Biochemist: The target is a DUF2853 family protein from Robiginitomaculaceae, and its sequence, which may be one domain of the protein, is: MAKTREYDADADNATVTKVEKYLGGSLANKDAKYVSCSDETELDTIVKGFMKKKLGVDDKDAALEKVKAVCTTMKPTRMKNRVTFYYLLAKNEGKLGEF
The starting binder, a nanobody, is: DVQLVESGGGLVQAGGSLRVSCAASGRTFLIGSMGWFRQAPGKEREFVAAINGSDGSTYYADSVKGRFTISRDSAKNTVYLQMNSLKPEDTAVYYCAADADLGNEISRDPKYYDYWGQGTQVTVSS
Residues are numbered sequentially along each chain, not by an antibody scheme. The structures and binding effects we discuss are all calculated; none has been measured. Weaker or stronger: the binder with S54D, in CDR2?

Structural biologist: Weaker, and by a wide margin, according to the prediction. In the starting design, the side chain of binder S54 hydrogen-bonds to the backbone of target Y22 and L23, and its own backbone pairs with that of target G25. With D54 the model no longer settles on a reliable way of docking. Probably a larger, charged side chain cannot stand in for a small neutral one here. S54 stays.

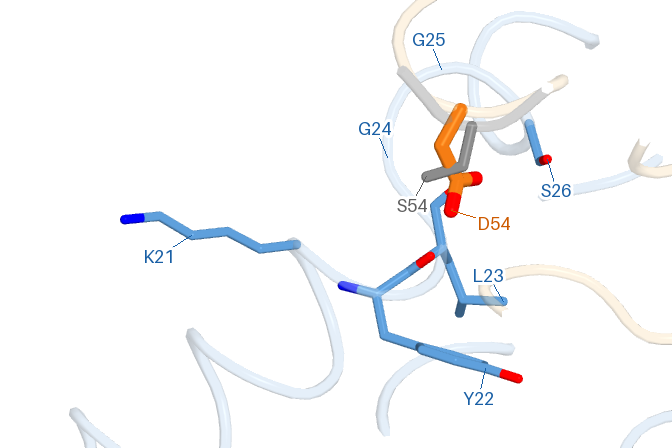
Close-up of S54D laid onto the starting design's pose, with the old side chain gray, the new one orange and target residues K21, Y22, L23, G24, G25 and S26 blue. The close-ups each come from a single predicted structure, whose polar contacts are dashed; the text follows the consensus of the predictions, so the two can differ.

Biochemist: Next, two CDR3 mutations together, L102Q and D114I. Is the pair expected to be affinity-enhancing or affinity-reducing?

Structural biologist: Expected to be strongly reducing. Binder L102 lies against target S26 and R82, and its backbone hydrogen-bonds to S26. Binder D114 forms a salt bridge with target K53 and touches K48. The pair leaves no dependable docked arrangement to read. Losing a greasy contact and a negative charge facing lysines could each hurt, but this design can't divide the blame. Neither mutation is kept.

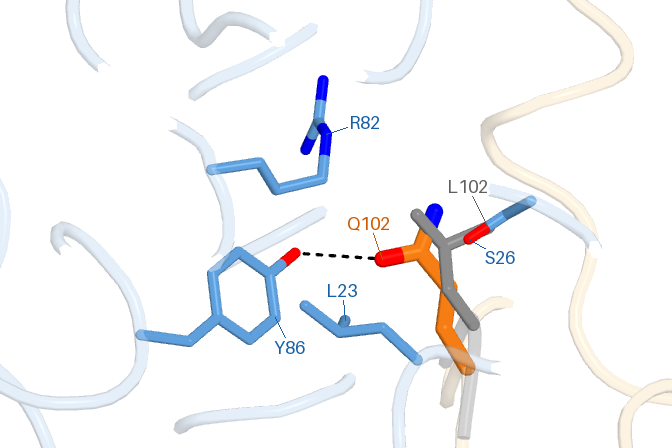
Close-up of L102Q, with target residues L23, S26, R82 and Y86.

Biochemist: Then take L102Q alone, with D114 left in place. I would appreciate it if you could let me know whether this substitution tends to improve or spoil binding to the target.

Structural biologist: It tends to spoil it, again by a large predicted margin. The leucine's contacts with target S26 and R82 are once more replaced by an uncertain pose. So L102Q is enough to cause a collapse by itself, and what D114I adds remains unknown. The likely reason is polarity: glutamine is close to leucine in size but far less hydrophobic. The working design is still the starting one.

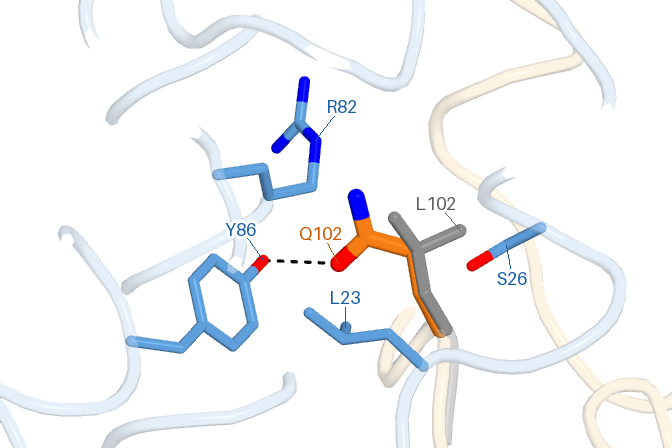
Close-up of L102Q as a single mutation, with target residues L23, S26, R82 and Y86.

Biochemist: Moving to CDR1, rank F29Y against the working design: which binds the target more strongly?

Structural biologist: The reference binds far more strongly, by prediction. Binder F29 nestles against target N29, D31 and A32. Tyrosine keeps the aromatic ring and adds only a hydroxyl, yet the model loses its grip on the binding mode. That hydroxyl may be poorly accommodated, though with no trustworthy pose this is a guess. F29 is retained.

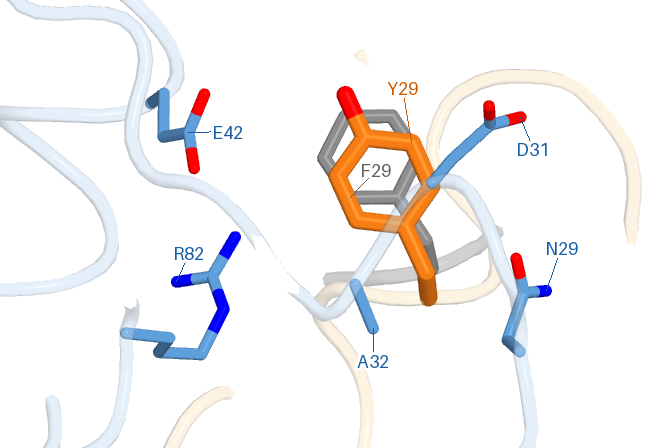
Close-up of F29Y, with target residues N29, D31, A32, E42 and R82.

Biochemist: Back to CDR3. Weaker or stronger: the binder with L102W?

Structural biologist: Much weaker, as modelled. Tryptophan is hydrophobic, so it might have been expected to keep the contact with target S26 and R82, but no convincing docked pose comes back. Its bulk is the likely problem: the space that takes leucine may not take a double ring. The working design keeps L102.

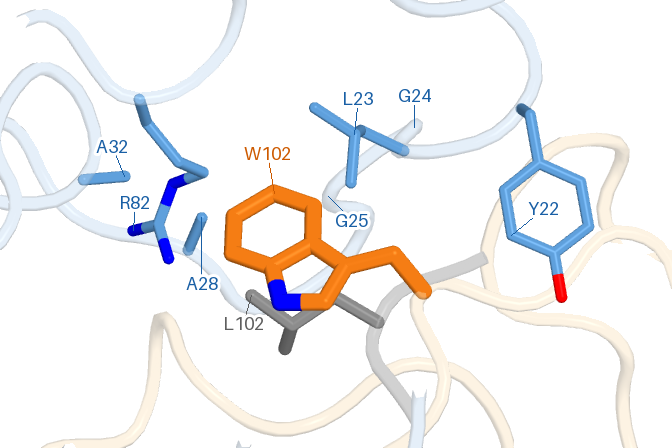
Close-up of L102W, with target residues Y22, L23, G24, G25, A28, A32 and R82.

Biochemist: A gentler change at the same position, then: L102I. Is it expected to be affinity-enhancing or affinity-reducing?

Structural biologist: Expected to be reducing, and again strongly. Isoleucine has the same number of atoms as leucine and is just as greasy, but it branches closer to the backbone. The contacts with target S26 and R82 can't be placed with any confidence. The inference is that shape counts here as well as hydrophobicity. L102 stays.

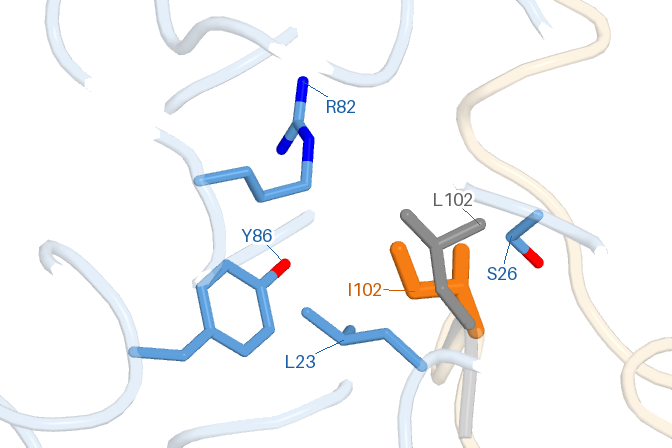
Close-up of L102I, with target residues L23, S26, R82 and Y86.

Biochemist: What about its neighbour, G103L? Please tell me whether that substitution tends to improve or spoil binding to the target.

Structural biologist: It tends to spoil it, with a large predicted loss. Binder G103 makes only a glancing contact with target Y22, so little is given up directly. With leucine there, however, the model finds no firm pose. Glycine has no side chain, so the added bulk, or the lost backbone flexibility, is a reasonable suspect. The mutation is dropped.

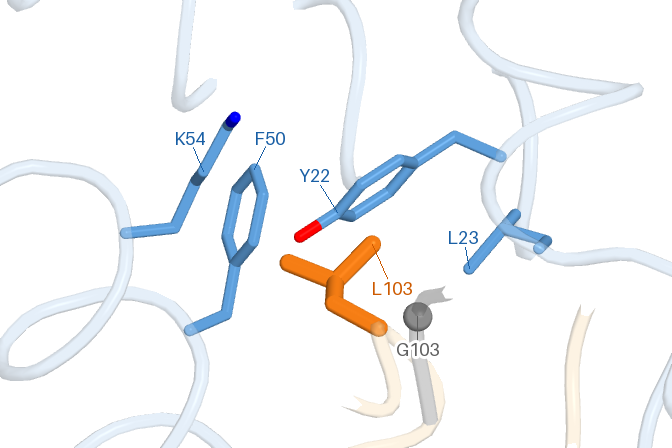
Close-up of G103L, with target residues Y22, L23, F50 and K54.

Biochemist: In CDR2, rank G53K against the working design: which binds the target more strongly?

Structural biologist: The variant appears stronger, a plain predicted gain. Binder G53 just grazes target G25 and S26, whereas K53 lies properly against S26. The long side chain probably supplies contact that glycine cannot. G53K is carried forward. From here both chains have a K53, so I'll say which one I mean.

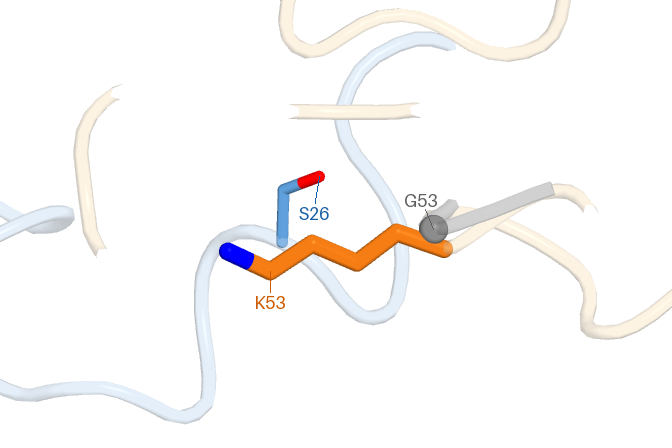
Close-up of G53K, with target residue S26.

Biochemist: Two CDR3 mutations on top of that, N104P and Y112R. Weaker or stronger: the binder with both?

Structural biologist: Stronger, a clear gain by prediction. Binder N104 paired backbone to backbone with target Y22 and touched it; P104 keeps only the touch. R112, like Y112, hydrogen-bonds through its backbone to target K53 and rests against it, although two positive charges now sit close together. Elsewhere, binder L102 gains contact with target L23, while binder E105 loses its salt bridge with target K54. On paper that is a mixed exchange, so the contacts don't explain the gain, and neither mutation can claim it. Both are carried forward.

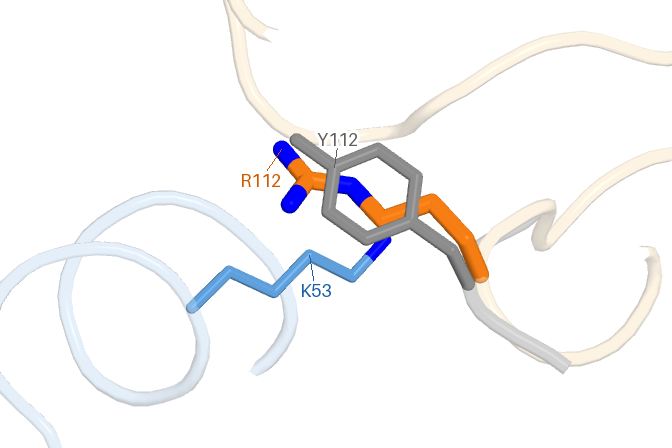
Close-up of Y112R, with target residue K53.

Biochemist: That arginine beside a lysine invites a check. Is R112Q expected to be affinity-enhancing or affinity-reducing?

Structural biologist: Expected to be reducing, a plain loss. Q112 removes the like charge near target K53 and keeps the backbone hydrogen bond, but its side chain no longer lies against that lysine. Presumably the longer arginine's contact is worth more than relief from the repulsion. R112 remains in the working design.

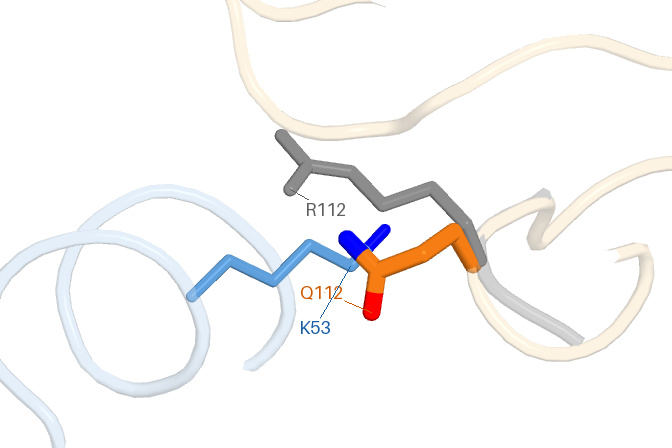
Close-up of R112Q, with target residue K53.

Biochemist: With the improved background, consider L102D. Does that substitution tend to improve or spoil binding to the target?

Structural biologist: It tends to spoil it, by a large predicted margin. This time there is a pose to inspect. Binder L102 touched target L23, S26 and R82; D102 keeps only a hydrogen bond to S26. The damage spreads: binder S54 loses its hydrogen bonds to the backbone of target Y22 and G25, and binder D114 comes away from target K48. Binder D101 gains contact with target K53, which evidently doesn't compensate. A small charged group likely can't replace leucine's hydrophobic contact. L102 stays.

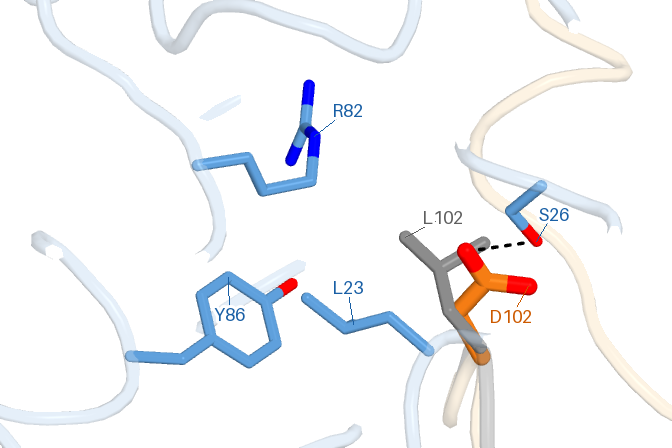
Close-up of L102D, with target residues L23, S26, R82 and Y86.

Biochemist: Now a CDR2 residue, N52S. Rank it against the working design: which binds the target more strongly?

Structural biologist: The variant appears stronger, a plain gain in the prediction. Yet neither N52 nor S52 holds any lasting contact with the target. The one recorded change is elsewhere: binder D101 now also rests against target Y22. That is thin evidence, so the cause stays open. N52S joins the working design.

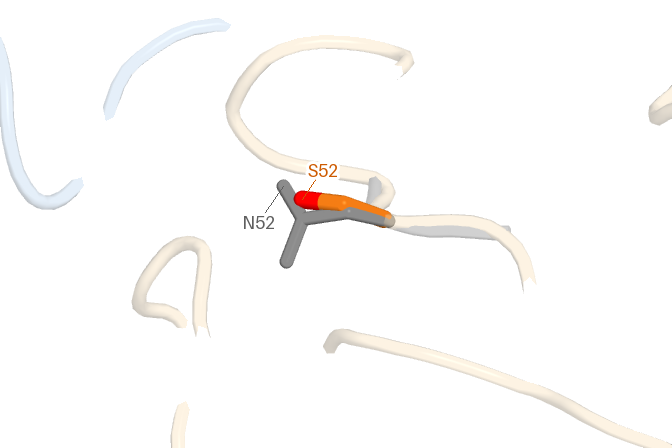
Close-up of N52S, with no target residue close enough to be drawn.

Biochemist: In CDR3, weaker or stronger: the binder with A100S?

Structural biologist: Neither; the two are predicted to be about equal. Binder A100 sits against target K48. S100 does too, and adds hydrogen bonds to the backbone of target G49 and to target K53. Meanwhile binder Y115 loses its contact with K48. The gains and the loss may roughly cancel. The working design is unchanged.

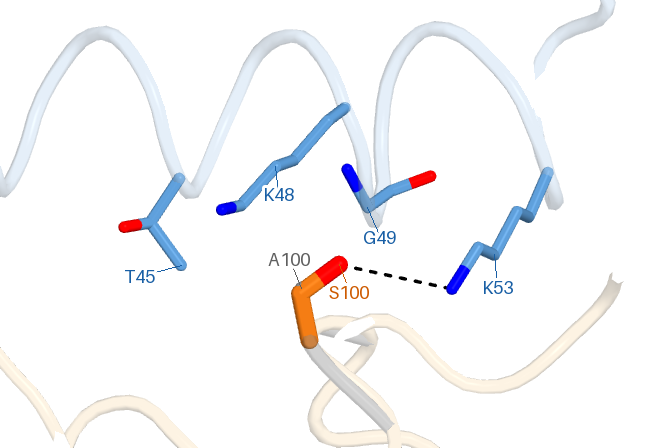
Close-up of A100S, with target residues T45, K48, G49 and K53.

Biochemist: Since Y115 came up, is Y115Q expected to be affinity-enhancing or affinity-reducing?

Structural biologist: Expected to be neither. Binder Y115 hydrogen-bonds to target K48 and lies against it, while Q115 has no lasting contact at all. Binder D101 also loses its touch on target Y22. Since the prediction hardly moves, those contacts probably contribute little. Y115 is kept.

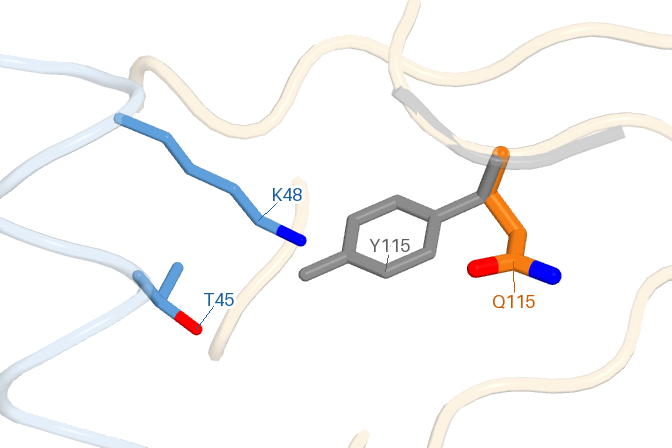
Close-up of Y115Q, with target residues T45 and K48.

Biochemist: A pair next: K53W in CDR2 with P104S in CDR3. Would these substitutions tend to improve or spoil binding to the target?

Structural biologist: They tend to spoil it, with a large predicted drop. Binder W53 only skims target G25 and S26, where the lysine had firmer contact with S26. S104 regains the backbone pairing with target Y22 but loses the proline's contact, and binder D101 also parts from Y22. The salt bridge between binder E105 and target K54 returns without rescuing the design. Tryptophan's bulky, rigid ring may suit position 53 poorly, but the two effects can't be separated. Neither mutation is adopted.

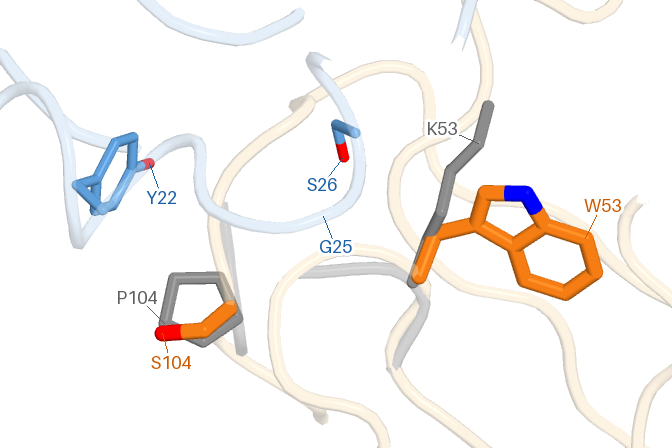
Close-up of K53W and P104S, with target residues Y22, G25 and S26.

Biochemist: Returning to position 115, rank Y115F against the working design: which binds the target more strongly?

Structural biologist: Neither; they look equivalent in the prediction. F115 still lies against target K48 but lacks the hydroxyl, and so the hydrogen bond. That bond seems to be worth little, in line with Y115Q. The working design keeps Y115.

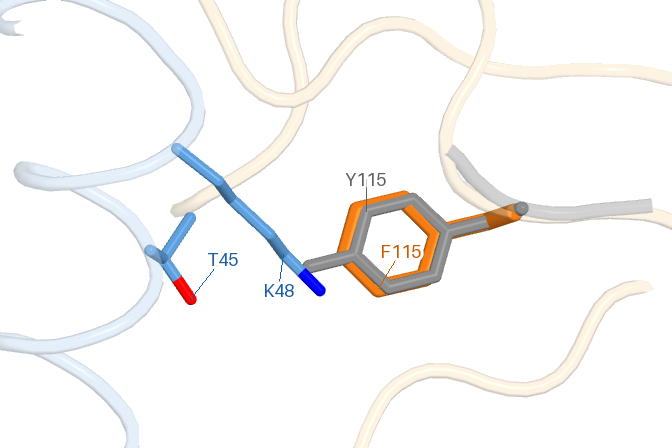
Close-up of Y115F, with target residues T45 and K48.

Biochemist: And in CDR1, weaker or stronger: the binder with F29W?

Structural biologist: Neither, by prediction. W29 touches the same target residues as F29: N29, D31 and A32. A larger hydrophobic aromatic ring seems to be tolerated. F29Y fared far worse, but in the starting background, so the comparison is not a clean one. F29 stays.

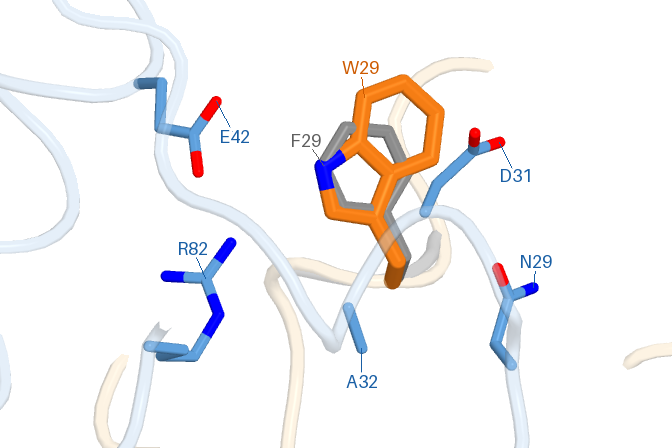
Close-up of F29W, with target residues N29, D31, A32, E42 and R82.

Biochemist: Which design stands as the best overall, and what does it carry?

Structural biologist: The one with N52S, G53K, N104P and Y112R. It is predicted to bind far more strongly than the starting design, with a confidently modelled interface.
Its sequence is: DVQLVESGGGLVQAGGSLRVSCAASGRTFLIGSMGWFRQAPGKEREFVAAISKSDGSTYYADSVKGRFTISRDSAKNTVYLQMNSLKPEDTAVYYCAADADLGPEISRDPKRYDYWGQGTQVTVSS

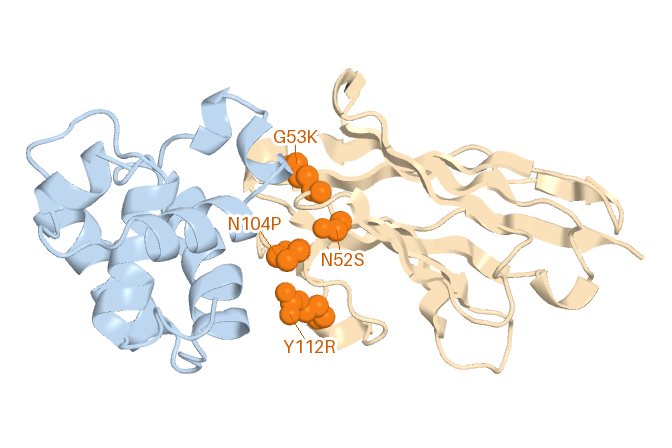
The whole final complex, with the target pale blue, the binder pale orange and the side chains that differ from the start shown as orange spheres.

Biochemist: So what does this target want from a binder?

Structural biologist: The predictions favor a snug, mostly uncharged fit around target Y22 to S26. Binder position 102 should be leucine: glutamine, tryptophan, isoleucine and aspartate are all far worse there, so avoid polarity, charge, extra bulk and even a different branching pattern. Position 54 favors a small hydroxyl side chain over an acid, and 103 favors glycine over leucine. At 53, a long, flexible lysine beats glycine; tryptophan looks unpromising, though it was tried only alongside P104S.

Around target N29, D31 and A32, position 29 wants a hydrophobic aromatic: phenylalanine or tryptophan, with tyrosine a risk.

Target K48, K53 and K54 form a positive patch. Binder D99 and D114 each make a salt bridge with target K53, which makes acids sensible there, though neither was tested cleanly. The E105 bridge to target K54 looks dispensable, since the best design lacks it. Don't rule out a positive residue by charge alone: at 112, arginine outperforms glutamine beside target K53. Positions 100 and 115 appear forgiving, so they offer little to gain from the changes tried.

Finally, keep the doubts in view. N104P and Y112R arrived together, and the benefit of N52S has no clear explanation in the contacts.